Substitutions in a nanobody designed against a bacterial glycosyltransferase

The target was a bacterial glycosyltransferase family 2 protein, with this sequence: MGVFFSIIIPVYNGEQYIKNCLDSIYRQGLGDDDFEVICVNDCSTDNTAQVISEYGKFHQNIRLINHETNRRQGSARNTGVKVAKGDYILYIDADDTFESNALPLLRNVIEKIKIWIF

The starting nanobody, numbered sequentially along its chain, was: QVQLQESGGGLVQPGGSLRLSCAASGSISSIAFMGWYRQAPGKQREPVAISINSSSALYAEPVKGRFTISRDNAQNKVYLQMNSLKPEDTAVYYCWLLDTRDGDESWGQGTQVTVSS

Computed backbone of the complex, before any changes:
């Protein structure tokens, strides 16, 4: 059993909202072995990278990738996909959040479909 | 109980496009997955696309790159843009909603899509 979700977060100048986004992911109740978080910092000019790095002190399954120049959100998503190890790729913007219980329910939907196919 | 109503189905030639719409009404939480399943004659109902949030969706392999799901959370609507349609896409398409608060599923009555020369 590997990583089920790779959650890719493109971020530019998100120091004020990236923590709320990350909190919404880590409050889902998934085990740390079941998902990974890949933050792609698109050359922010504020404290975004520092906020993410401080968050990562408490979680082993989060990575920060820094772009050297601002390449837009689409390029940041592609960067994240290239290193993703999860079975399923999810994106979330740094100023957005997942609803509570959303990811466990989505996993159940995906696993139910697999049972029907087999 | 949530009520789902689909529209936009029809007859189209191979290579054509259709856009399906689904409106959700009733007691809806703001926290729901919405999407589309389909059922071809003699086959089991299968997923097509699921909208997770404004940025993320899952697609079945046969439709990746051709179909795009989108949603309007303010109006509780979900759309399926279907491009480059093939005869294999002929099916009844069902709108689907999962309320993430209680896990309740809701289904529309379906809209027929026929792709034929």
């Amino acid at each position: 059993m590997g990583v089920f979700f790779s959650i890719i977060i493109p971020v530019y100048n998100g120091e004020q909202y990236i923590k709320n986004c990350l909190d919404s992911i880590y409050r889902q109740g998934l085990g740390d072995d079941d998902f990974e978080v890949i933050c792609v910092n698109d050359c922010s000019t504020d404290n975004t990278a520092q906020v993410i790095s401080e968050y990562g002190k408490f979680h082993q399954n989060i990575r920060l990738i820094n772009h050297e120049t601002n390449r837009r959100q689409g390029s940041a998503r592609n960067t994240g996909v290239k290193v993703a190890k999860g079975d399923y790729i999810l994106y979330i913007d740094a100023d957005d959040t997942f609803e509570s219980n959303a990811l466990p329910l989505l996993r159940n939907v995906i696993e139910k479909i697999k049972i029907w196919i087999f | 109980q949530v009520q789902l109503q689909e529209s936009g189905g029809g007859l189209v030639q191979p290579g054509g496009s259709l856009r399906l719409s689904c409106a959700a009404s009733g007691s809806i939480s703001s926290i729901a997955f919405m999407g589309w399943y389909r059922q071809a004659p003699g086959k089991q109902r299968e997923p097509v696309a699921i909208s997770i949030n404004s940025s993320s969706a899952l697609y079945a392999e046969p439709v990746k790159g051709r179909f795009t799901i989108s949603r309007d959370n303010a109006q509780n609507k979900v759309y399926l843009q279907m491009n480059s349609l093939k005869p294999e896409d002929t099916a009844v398409y069902y709108c689907w909603l999962l309320d993430t608060r209680d896990g309740d599923e809701s289904w529309g009555q379906g809209t027929q899509v026929t792709v034929s020369s």

All structures and binding effects here are model predictions, and experiments might show something different.

The first candidate carried L58->R, and its predicted binding was weaker. In the starting design, L58 of the binder's CDR2 lay against the target's Y88, L106 and I110, between a strand and a helix. With arginine, the complex could not be modelled reliably. A charged side chain was probably a poor match for this greasy surface, and the starting sequence remained the working design.

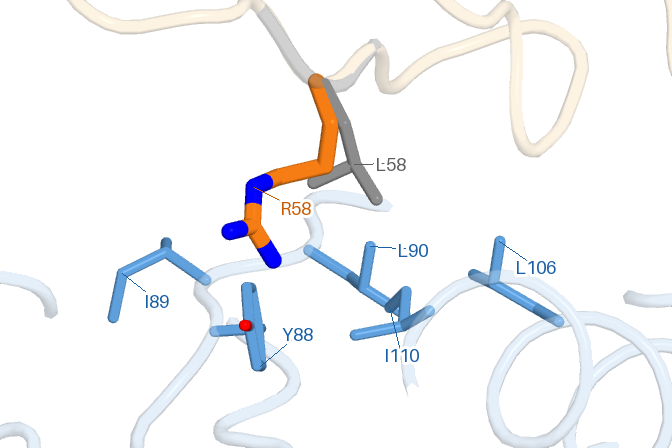
L58->R is overlaid on the earlier pose, with the old side chain gray, the new one orange, and target residues including Y88, L106 and I110 blue. Throughout, dashed lines are the polar contacts of just the one model drawn; the description keeps to bonds found in a majority of the models.

With F33->V+S54->T, computed binding went down. F33 in CDR1 had rested on the target helix at A102, L105 and L106, while S54 in CDR2 had no consistent partner. The candidate's placement was uncertain. Valine may have been too short to cover the helix as the ring had, although the two substitutions were not tested separately.

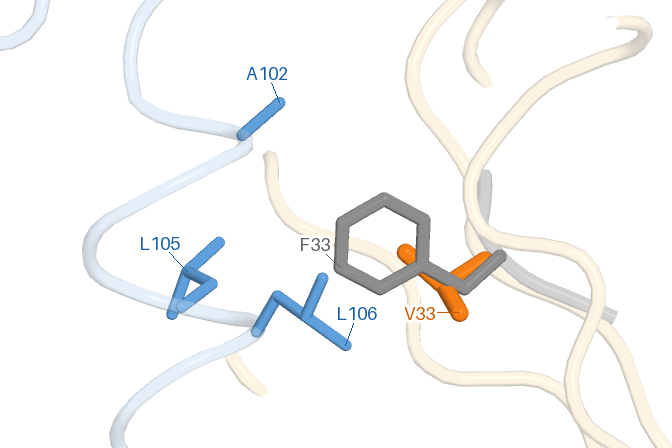
F33->V is overlaid on the earlier pose beside target A102, L105 and L106.

Next came S56->I in CDR2, which was predicted to bind far more tightly. Serine had only grazed the target's Y91, whereas isoleucine settled against I92 and F98, so the gain plausibly came from covering hydrophobic surface that a small polar residue had left unused. In the framework, binder E61 gained contact with target D87, and binder K64 formed a hydrogen bond to the backbone of target V81. Binder F33 lost touch with A102. This became the working design.

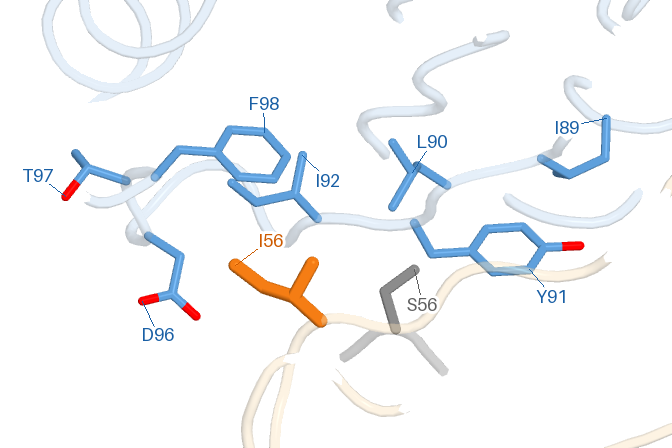
S56->I is shown among target residues including Y91, I92 and F98.

For I52->A, also in CDR2, predicted affinity was much lower. Isoleucine had leaned on the target's L106, but alanine made no lasting contact, and the binder's nearby I50 lost its own contact with L106. Trimming this side chain seems to have loosened a small hydrophobic cluster around the target helix.

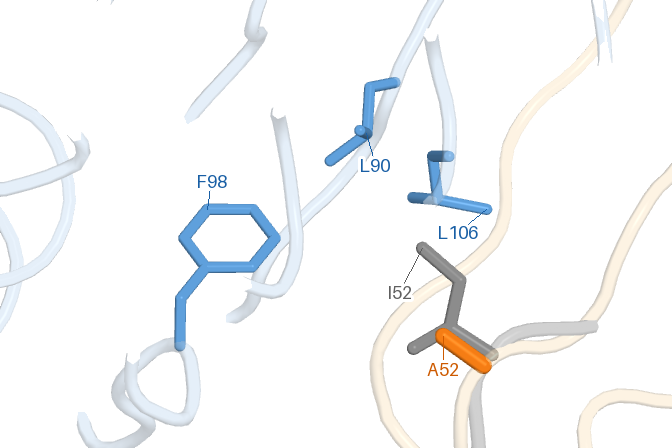
I52->A is shown with target L90, F98 and L106.

The substitution I56->L made predicted binding much weaker. Isoleucine had fitted against target I92 and F98, and leucine gave no dependable binding arrangement. The two are equal in size and similarly hydrophobic, but isoleucine branches closer to the backbone. Taken with the serine result, this suggested that position 56 needed a particular shape as well as a nonpolar surface.

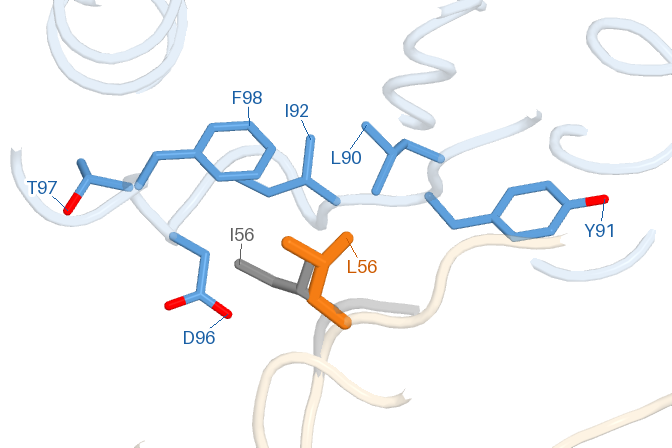
I56->L is overlaid on the earlier pose near target I92 and F98.

Computed binding fell sharply with A57->G+L58->Y. The backbone of binder A57 had been hydrogen bonded to that of target Y91, and binder L58 had nestled among target F5, Y88, L90, L106 and I110. The candidate's position on the target was unresolved. Glycine could have made the segment too flexible, or tyrosine could have crowded the pocket, and this pair alone could not distinguish the two.

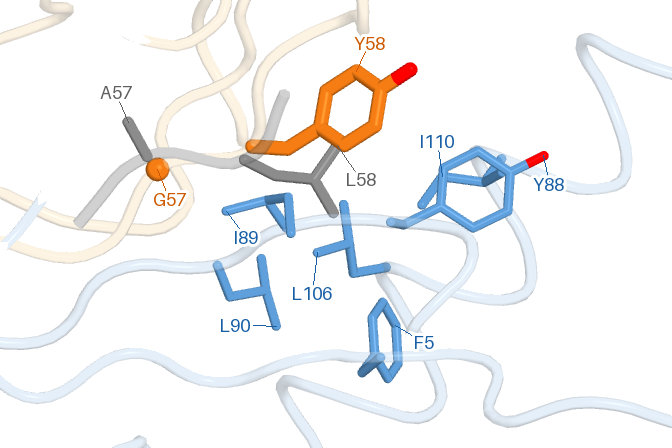
A57->G+L58->Y is shown with target F5, Y88, L90, L106 and I110.

The candidate with S29->F in CDR1 was predicted to bind more weakly. Neither serine nor phenylalanine held a contact with the target, so the contacts did not explain the decline. The added ring had found no hydrophobic partner on the target.

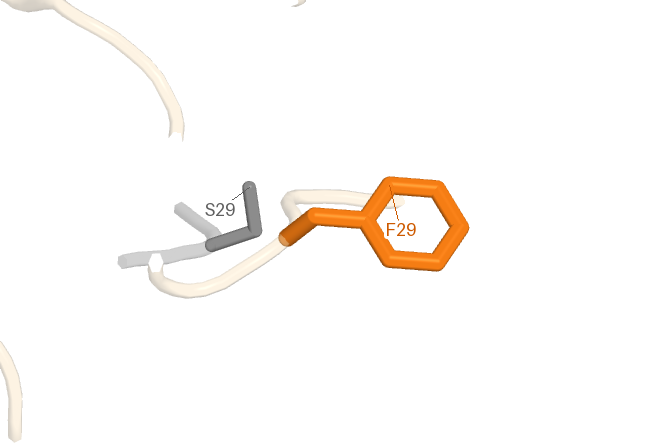
S29->F is shown with no target residue close enough to be drawn.

L98->S+E105->I, both in CDR3, lowered predicted affinity. Binder L98 had covered target L105 and V109, while serine only brushed V109. Binder E105 had scarcely reached V109, and its isoleucine replacement lay against target I113. Binder Y37 and W107 also gained contact with I113, and target I110 exchanged binder P47 for I50 as a partner. The new contacts may not have repaid the loss of leucine on the helix, but neither substitution was isolated.

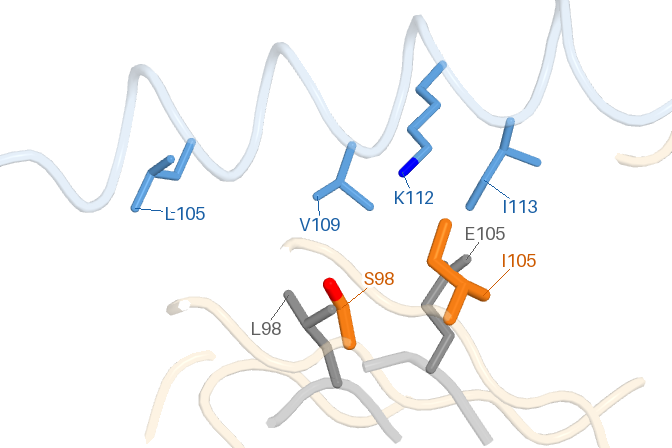
L98->S+E105->I is shown with target L105, V109, K112 and I113.

L58->Y was then tried alone, and computed binding went down steeply. Again, leucine's fit among target F5, Y88, L90, L106 and I110 gave way to an uncertain placement. Tyrosine was therefore enough to produce a large predicted loss without the glycine at 57. Together with arginine, it pointed to a pocket with little tolerance for larger side chains bearing polar ends.

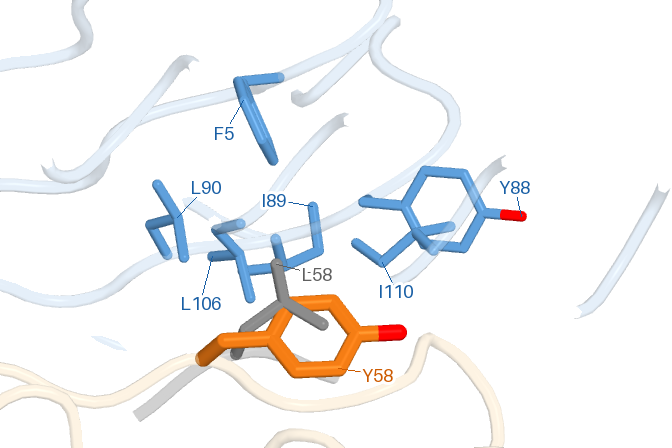
L58->Y is shown with target F5, Y88, L90, L106 and I110.

With F33->W, predicted binding was stronger. Tryptophan lay on the same target residues as phenylalanine, L105 and L106, so no new partner accounted for the gain. Its broader ring probably covered those leucines more fully, a reading consistent with the earlier decline in the pair containing valine. W33 joined I56 in the working design.

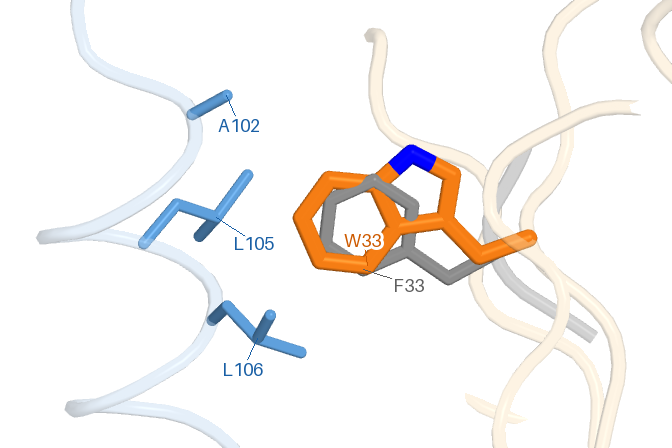
F33->W is shown beside target A102, L105 and L106.

D104->E in CDR3 left predicted affinity about the same. The substitution kept the negative charge and lengthened the side chain by one carbon, and neither residue steadily engaged the target. The working design kept D104.

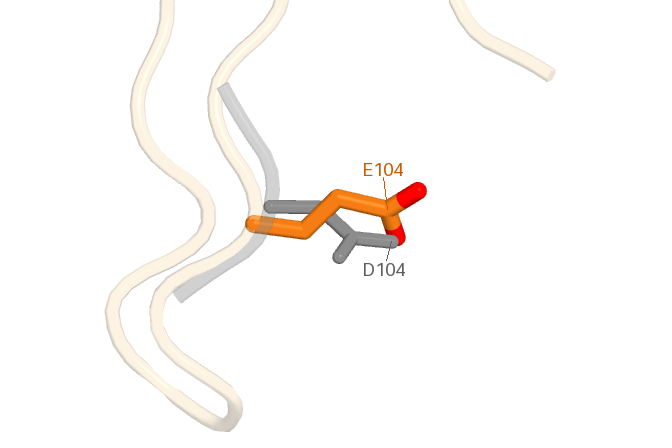
D104->E is shown with no target residue within drawing range.

For Y59->L+E105->Q, computed binding was essentially unchanged. At binder position 59 in CDR2, leucine preserved both the backbone hydrogen bond to target I89 and the contact with Y91. At binder position 105, a faint touch on target V109 became a faint touch on I113. Neither the ring nor the charge appeared essential in this setting, and the pair was not carried forward.

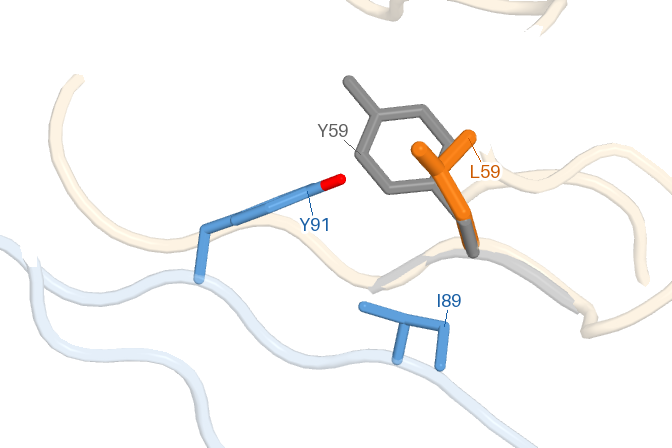
Y59->L is shown with target I89 and Y91.

A57->G+E105->D likewise made little difference to predicted binding. Glycine kept the backbone hydrogen bond with target Y91, which needs no side chain, while the shorter aspartate lost the marginal contact with target V109. This supported the view that tyrosine at 58 had been the main problem in the earlier pair containing glycine. The working design stayed as it was.

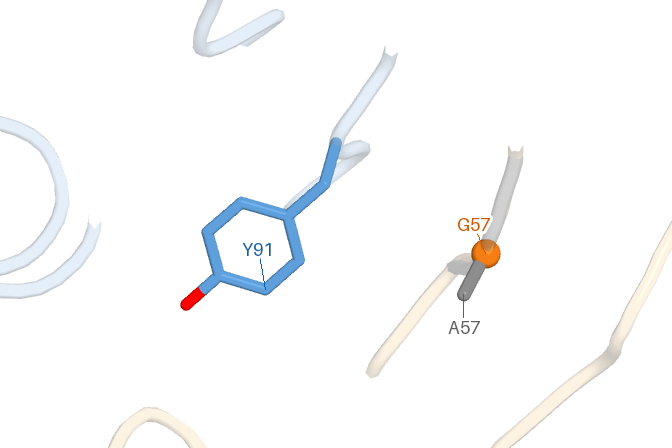
A57->G is shown next to target Y91.

The combination W33->F+Y59->M was predicted to bind far more weakly. Phenylalanine still lay on target L105 and L106, and methionine kept the backbone bond to I89 and the contact with Y91. Elsewhere, binder L58 lost target I110, while binder L98 gained V109. Undoing the favorable tryptophan probably contributed, but methionine's share was unknown, and such similar contacts did not readily explain so large a drop.

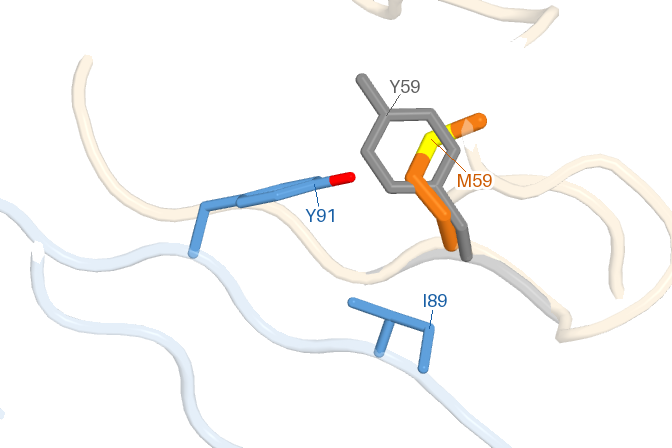
Y59->M is shown with target I89 and Y91.

Computed binding went up with A57->T+G103->E. Threonine retained the backbone bond to target Y91, and its branched side chain, common in strands, may have steadied that segment. In CDR3, glutamate reached target L105 where glycine had made no regular contact, presumably using the nonpolar stem of its side chain. Target K114 also gained contacts with binder Y37 and R45 and a salt bridge with binder E105. Neither substitution could be credited alone, and both entered the working design.

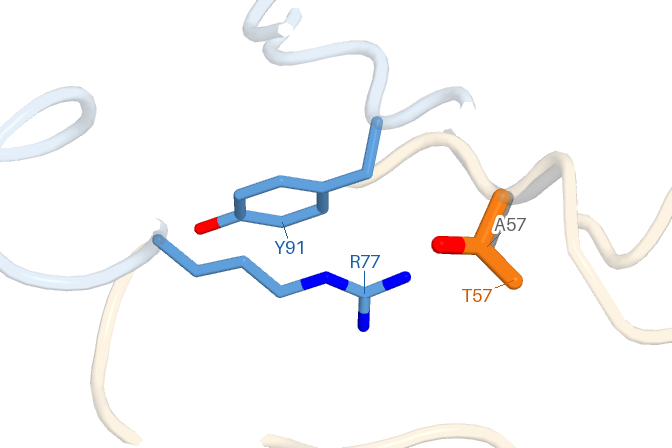
A57->T is shown with target R77 and Y91.

S55->R in CDR2 left predicted affinity roughly level. Serine had touched target D93 and hydrogen bonded to D96, whereas arginine formed salt bridges with D95 and D96 and lay against the latter. The charges were complementary, but on an exposed loop the cost of shedding water and restraining a long side chain may have cancelled the benefit. Serine was retained.

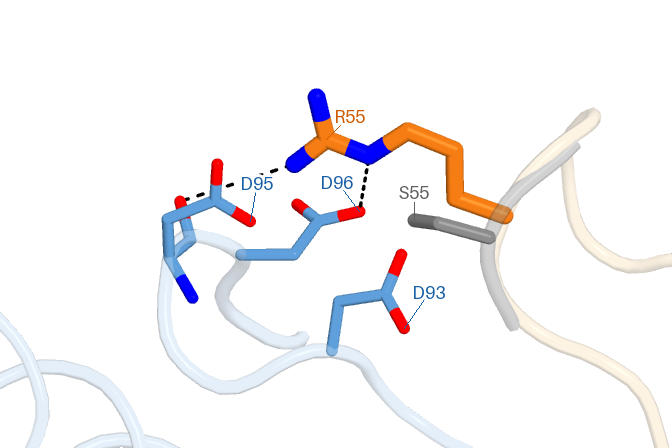
S55->R is shown with target D93, D95 and D96.

The candidate with N53->R+Y59->V was predicted to bind about as tightly as the working design. At binder position 53 in CDR2, a hydrogen bond to target D96 became a salt bridge, joined by a hydrogen bond to the backbone of T97. Valine kept the backbone bond to target I89, though its side chain rested on I89 instead of Y91. Binder S55 also gained a backbone bond with target D93. These exchanges may have balanced out, and the pair was not kept.

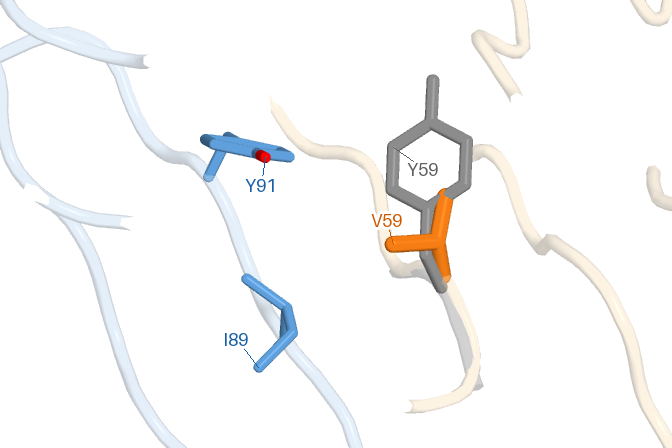
Y59->V is shown with target I89 and Y91.

With S55->G, computed binding held about steady. Serine's contact with target D93 and hydrogen bond to D96 gave way to a hydrogen bond between the glycine and D93 backbones. Since serine, arginine and glycine fared alike, the side chain at 55 seemed to matter little, and the working design was unchanged.

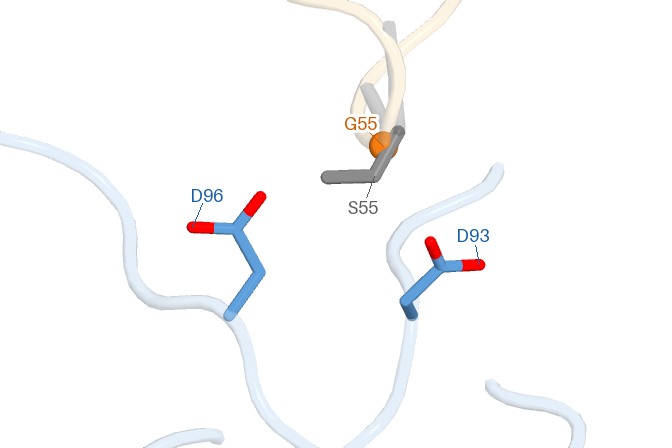
S55->G is shown with target D93 and D96.

The best design overall carried F33->W+S56->I+A57->T+G103->E. Its predicted binding was far stronger than that of the starting nanobody, and its interface was modelled with confidence.

Its sequence was: QVQLQESGGGLVQPGGSLRLSCAASGSISSIAWMGWYRQAPGKQREPVAISINSSITLYAEPVKGRFTISRDNAQNKVYLQMNSLKPEDTAVYYCWLLDTRDEDESWGQGTQVTVSS

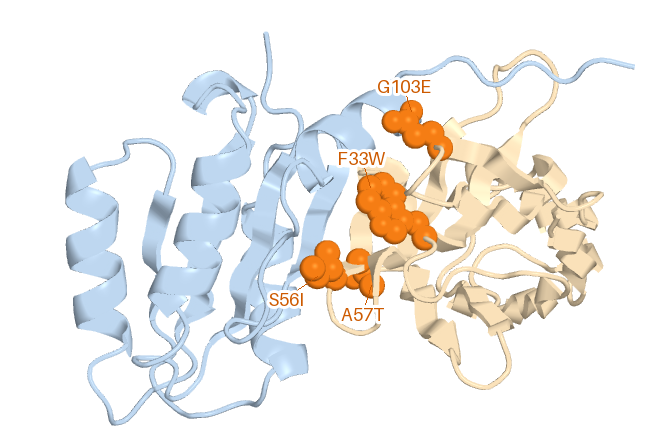
The whole final complex is shown with the target pale blue, the binder pale orange and the side chains that differ from the start as orange spheres.

What the predictions favored against this target was a CDR2 running along the target strand, with closely fitting hydrophobic side chains beside it. Binder positions 57 and 59 made backbone hydrogen bonds to target Y91 and I89 and accepted several side chains. Positions 56 and 58 were more demanding, with isoleucine preferred against target I92 and F98, and leucine in the pocket formed by F5, Y88, L90, L106 and I110. Near the target helix, the predictions favored a broad aromatic ring at binder position 33 over L105 and L106, and isoleucine over alanine at 52. Keeping leucine at 98 also looked prudent, although it was changed only in a pair.

Around that core, threonine at 57 and glutamate at 103 were favored together, and the binder's framework and E105 reached the target loop around K114. Small polar residues at 53 and 55 sufficed beside the target's acidic loop, where candidates with added salt bridges brought no clear predicted gain. The predictions argued against arginine or tyrosine at 58, leucine at 56, phenylalanine at 29, and shrinking the hydrophobic side chains that covered the target helix.